The target is the small, acid-soluble spore protein Tlp from Geobacillus sp.

Target sequence: MAHHRPKPDDRSDNVEKLQDMVQNTIENIEKAEETMQFASPEEREKIAEKNKRREEAIAAMRAEIKDEAAARENGYR

Starting nanobody, numbered sequentially along its chain: EVQLVESGGGLVQPGGSLRLSCAASGFTFSFANMSWVRQAPGKGLEWVSYINAITDTTNYADSVKGRFTISRDNSKNTLYLQMNSLRAEDTASYYCARQYVRRPGYSVWGQGTLVTVSS

All structures and outcomes here are computed rather than measured, so every effect on binding is a prediction.

## Variant 1: F31L and R103E

In the starting nanobody, which is the first template, F31 of CDR1 rests against target I26, E55 and I58, while R103 of CDR3 forms a salt bridge with target E34. With F31L and R103E, the design ranks far worse.

No reliable complex is predicted. A carboxylate at 103 probably repels E34, though the loss of the aromatic ring may also contribute.

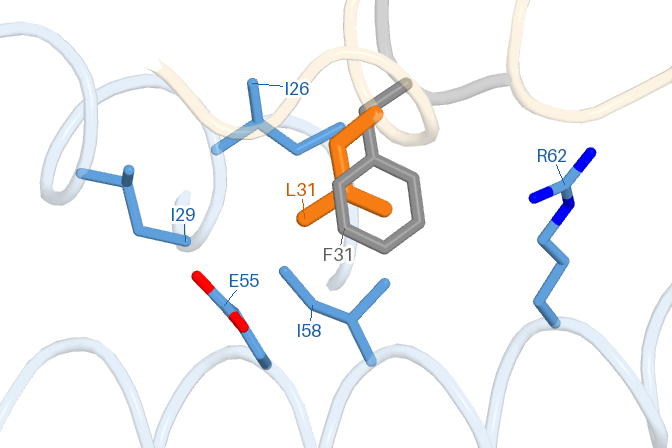
F31L near target I26, E55 and I58, with the old side chain gray, the new one orange and target residues blue. The close-ups each come from a single predicted structure, whose polar contacts are dashed; the discussion ignores those that don't recur across predictions.

## Variant 2: Y100R

Y100R replaces a CDR3 tyrosine that only grazes target E30 and E34. The variant ranks better and becomes the template.

R100 forms a salt bridge with E34. Nearby, binder R103 gains a salt bridge to target E30 and contact with K31, while binder R102 loses its packing against target E27. The added positive charge appears to suit this acidic stretch of helix.

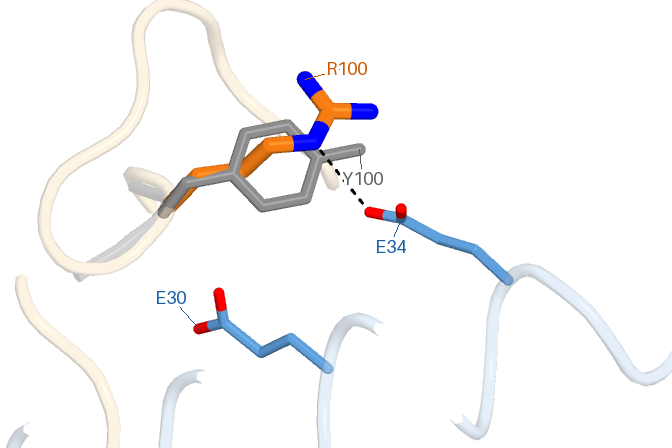
Y100R beside target E30 and E34.

## Variant 3: N52I and R103H

N52 in CDR2 hydrogen-bonds to target Q23, and binder R103 now pairs with target E30 and E34 while touching K31. Combining N52I with R103H gives a design that ranks far worse than the template.

Its placement on the target is uncertain. Isoleucine has no side-chain hydrogen-bonding group, and histidine is short and mostly neutral, so either replacement could be responsible.

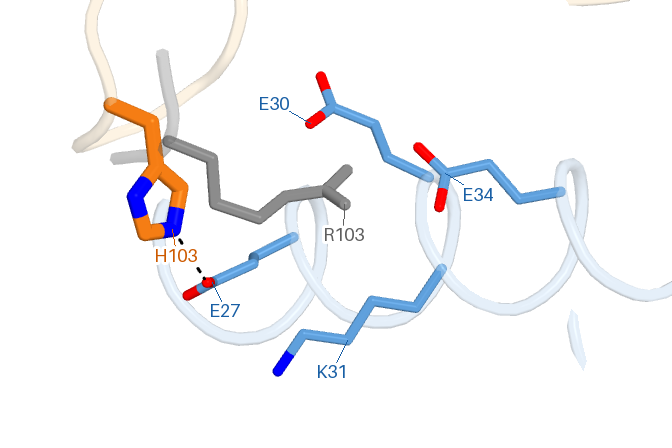
R103H with target E30, K31 and E34.

## Variant 4: N52A

The single replacement N52A removes the binder amide that bonds to target Q23. This variant ranks far worse.

The prediction settles on no dependable binding mode. Since alanine is unlikely to clash, the cost probably comes from losing the amide, whether as a partner for Q23 or as a support for the shape of CDR2.

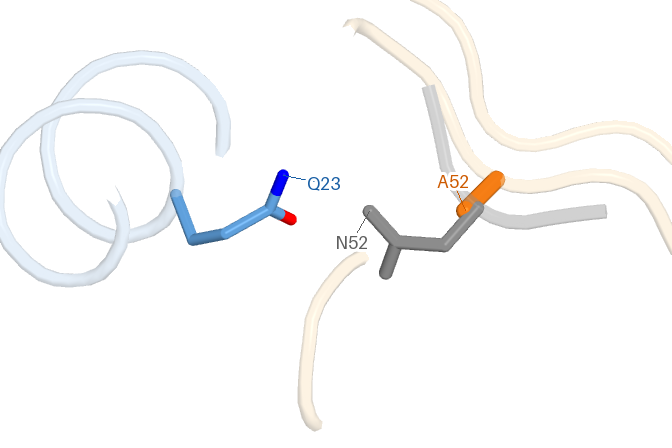
N52A next to target Q23.

## Variant 5: R100N

R100N puts a short, neutral amide in place of the arginine paired with target E34. Against the template, it ranks far worse.

The new contacts cannot be assigned with confidence. Loss of the salt bridge is a likely factor but an incomplete explanation, because the starting design has a modeled interface with an uncharged tyrosine here.

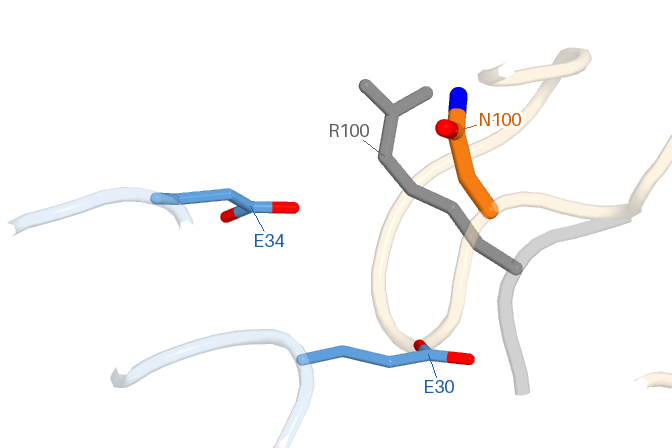
R100N laid onto the template's pose, near target E30 and E34.

## Variant 6: I54M

I54 of CDR2 nestles among target Q19, V22, Q23, I26 and R62. I54M, which keeps the position hydrophobic, ranks far worse.

No trustworthy complex emerges. Methionine is longer and more flexible than isoleucine and lacks its branch at the beta carbon, which suggests that this site is sensitive to shape.

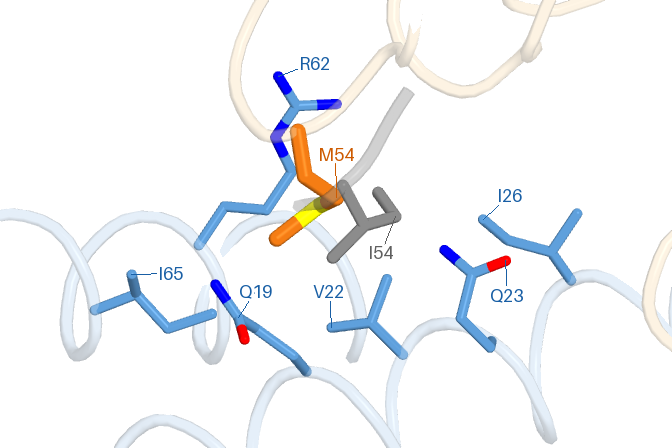
I54M among target Q19, V22, Q23, I26 and R62.

## Variant 7: A53P and R103N

A53P alters a CDR2 residue whose backbone hydrogen-bonds to target R62, and R103N replaces the arginine lying against target E30, K31 and E34. The pair ranks far worse.

The binding geometry is unresolved. Proline may distort the loop, and asparagine cannot form salt bridges, but the two effects cannot be separated.

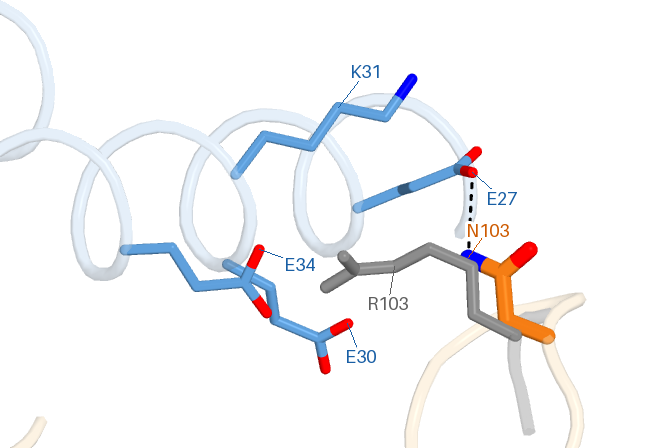
R103N facing target E30, K31 and E34.

## Variant 8: V101M

V101 in CDR3 touches target Q23, I26, E27 and E30, and its backbone hydrogen-bonds to E30. With V101M the design ranks better, so the template now carries both Y100R and V101M.

M101 keeps the backbone bond and the contacts with Q23, I26 and E27, but no longer packs against E30. Binder R102 gains packing against target D20. The flexible methionine may fit the helix surface more comfortably, although the contacts alone do not explain the gain.

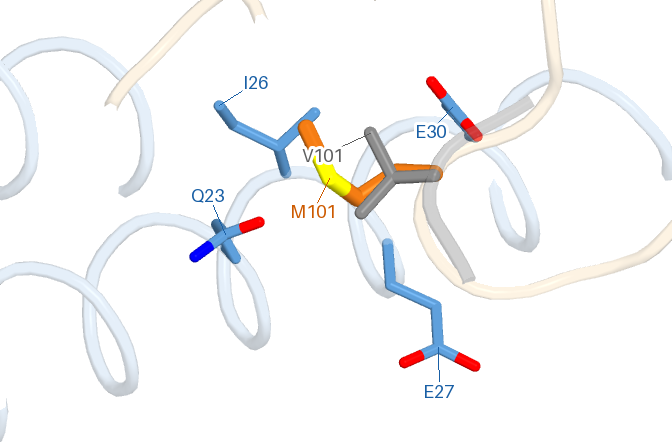
V101M against target Q23, I26, E27 and E30.

## Variant 9: F31Y and I54N

F31Y adds a hydroxyl to the ring that meets target I26, E55 and I58. I54N makes polar the side chain now covering target Q19, V22, Q23 and I26. The result ranks far worse than the new template.

It has no well-defined docking position. An amide is probably a poor match for V22 and I26, though the tyrosine might also crowd its neighbors.

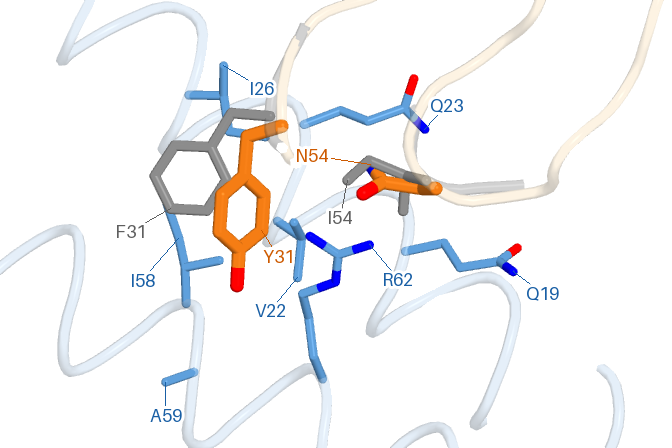
F31Y and I54N laid onto the template's pose, with target Q19, V22, Q23, I26 and I58.

## Variant 10: N52K and R102Y

Binder N52 bonds to target Q23, while R102 of CDR3 lies along target D20 and Q23 and forms a salt bridge with D20. Together, N52K and R102Y rank far worse.

The modeled complex is too uncertain to interpret. Tyrosine gives up the charge that complements D20, and lysine is unlikely to reproduce the bonding geometry of asparagine. Either could matter.

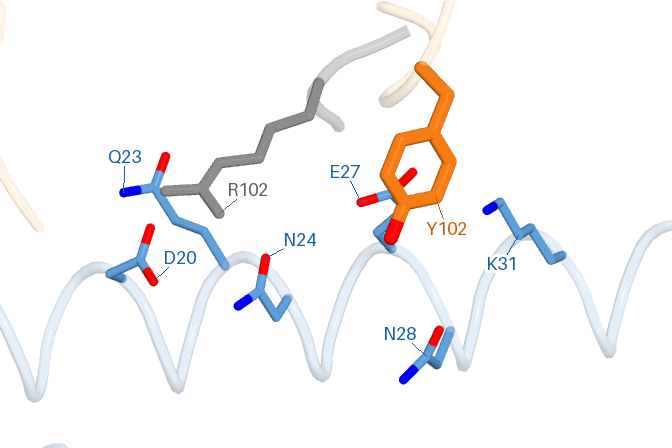
R102Y laid onto the template's pose, near target D20, Q23, N24 and E27.

## Variant 11: I54L and R103K

I54L moves a branch in the side chain that contacts target Q19, V22, Q23 and I26. R103K keeps a positive charge beside target E30, K31 and E34. This conservative pair ranks far worse.

No credible arrangement is predicted. Lysine may span the glutamates less well than arginine, but the change of shape at 54 could be enough by itself.

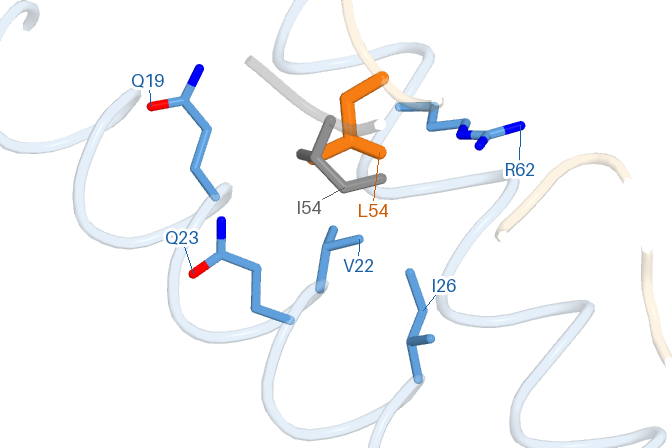
I54L amid target Q19, V22, Q23 and I26.

## Variant 12: S30Y and R102Q

S30Y enlarges a CDR1 residue whose backbone bonds to target R62, and R102Q neutralizes the arginine that meets target D20 and Q23. The design ranks far worse.

Where it would sit on Tlp is unclear. Glutamine cannot keep the D20 salt bridge, which is a plausible cause, although the bulky tyrosine is not ruled out.

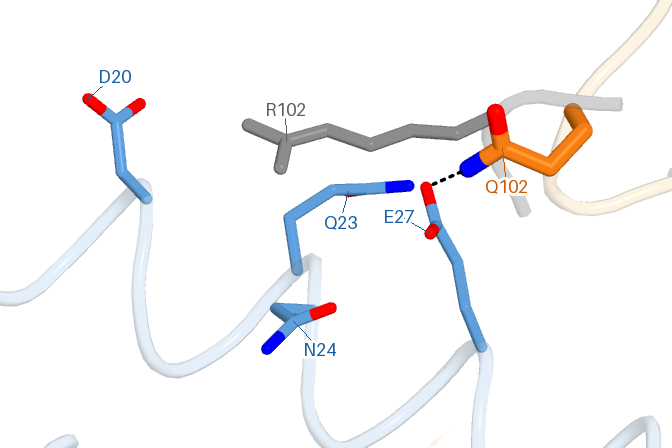
R102Q alongside target D20, Q23, N24 and E27.

## Variant 13: I54L

Here I54L is made alone, at the position touching target Q19, V22, Q23 and I26. It ranks far worse than the template.

L54 retains V22 and Q23 but loses Q19 and I26. Binder N52 loses its hydrogen bond to Q23 and binder R102 its packing against target D20, while binder T28 gains a hydrogen bond to target E55. Moving the branch one carbon outward seems to shift how the nanobody sits.

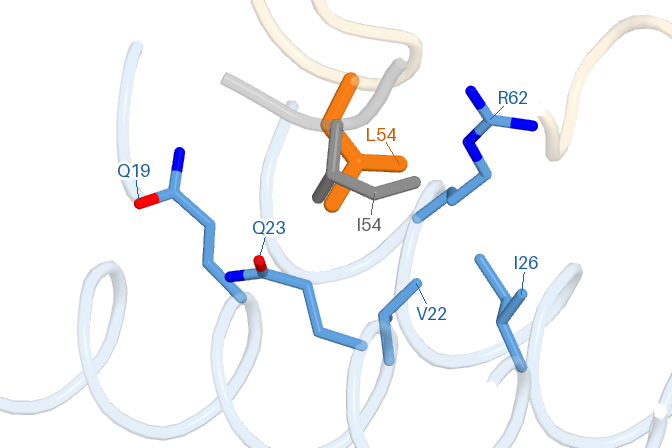
I54L with target Q19, V22, Q23, I26 and R62.

## Variant 14: R102L

R102L places a hydrophobic side chain where arginine pairs with target D20 and leans on Q23. The replacement ranks far worse.

No bound position can be trusted. With nothing else changed, the loss traces to position 102, probably because leucine has neither the charge nor the reach to engage D20.

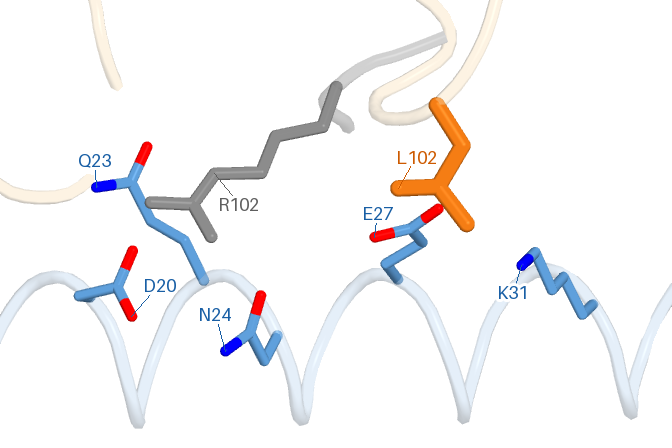
R102L laid onto the template's pose, beside target D20, Q23, N24 and E27.

## Variant 15: F31N and I54V

F31N exchanges the ring against target I26, E55 and I58 for a small amide. I54V trims the side chain against target Q19, V22, Q23 and I26. The variant ranks better, and both replacements join the template.

N31 keeps contact with I26, gives up I58 and hydrogen-bonds to E55. V54 still touches Q19, V22 and Q23, though not I26. Binder T28 now bonds to and rests against E55, while binder R102 loses its packing against target D20.

Valine preserves the beta branch that leucine and methionine lack, and asparagine may be a better partner for the E55 carboxylate. Neither replacement is tested alone, so the gain belongs to the pair.

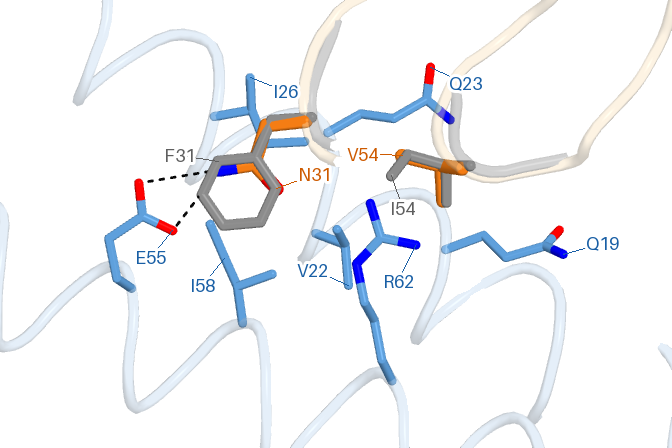
F31N and I54V with target Q19, V22, Q23, I26 and E55.

## Variant 16: N31K

N31K introduces a long, positive side chain in place of the amide that touches target I26 and bonds to E55. It ranks far worse than the template.

The prediction yields no reliable contacts. Lysine could in principle pair with E55, so the result suggests that its length or charge is hard to accommodate near target I26, R54 and R62.

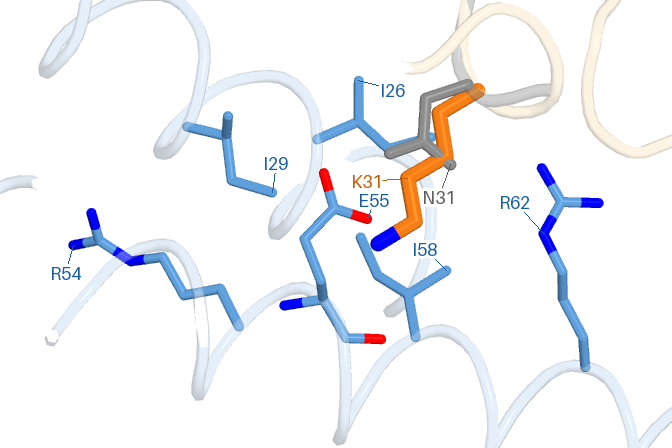
N31K laid onto the template's pose, among target I26, R54, E55, I58 and R62.

## Variant 17: S30R

S30R changes the CDR1 serine that holds target R62 through a backbone hydrogen bond. The design ranks about the same, and the template keeps its serine.

R30 preserves the bond and adds packing against R62, but brings like charges close together. These effects may roughly cancel.

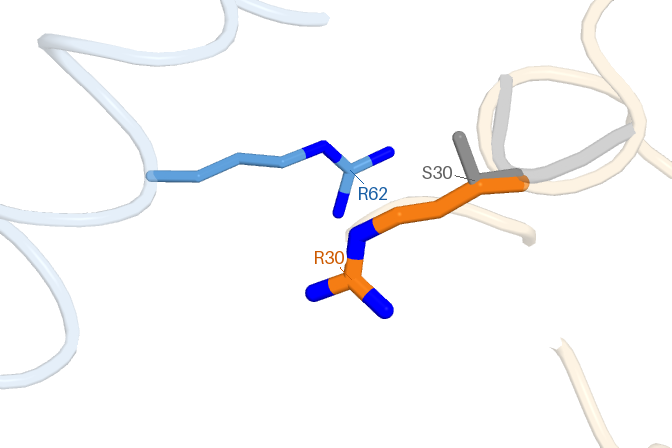
S30R next to target R62.

## What Tlp asks of a binder

The best design carries F31N, I54V, Y100R and V101M. It ranks far better than the starting nanobody, and its interface is predicted with confidence.

Final sequence: EVQLVESGGGLVQPGGSLRLSCAASGFTFSNANMSWVRQAPGKGLEWVSYINAVTDTTNYADSVKGRFTISRDNSKNTLYLQMNSLRAEDTASYYCARQRMRRPGYSVWGQGTLVTVSS

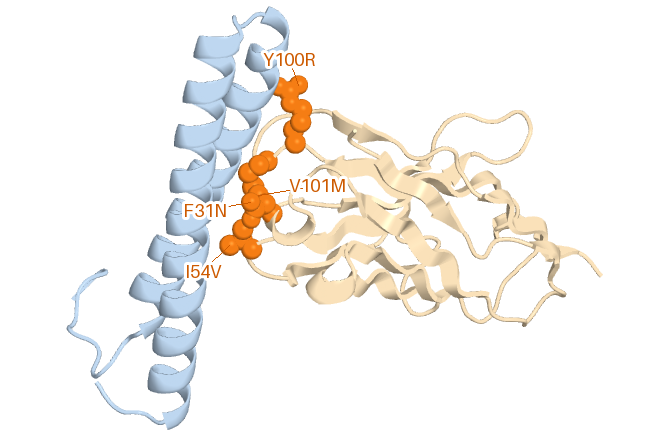
The final complex, with the target pale blue, the binder pale orange and the side chains that differ from the start as orange spheres.

The predictions favor an arginine-rich CDR3 along the target's acidic helix. Binder R100 pairs with target E34, R102 with target D20, and R103 with target E30 and E34, while M101 covers target Q23, I26 and E27. Single replacements support the arginines at 100 and 102, whereas R103 is only ever changed alongside another residue.

In CDR2, they favor a compact, beta-branched hydrophobic residue at 54, facing target Q19, V22 and Q23. Asparagine is preferred at 52, although its bond to Q23 is absent from the final model. In CDR1, the small polar T28 and N31 engage target E55. The backbones of binder S30 and A53 hold target R62, and position 30 tolerates arginine without benefit.

The changes to avoid, by these predictions, are removing positive charge from CDR3, placing leucine or methionine at 54, stripping the amide from 52, and putting lysine at 31.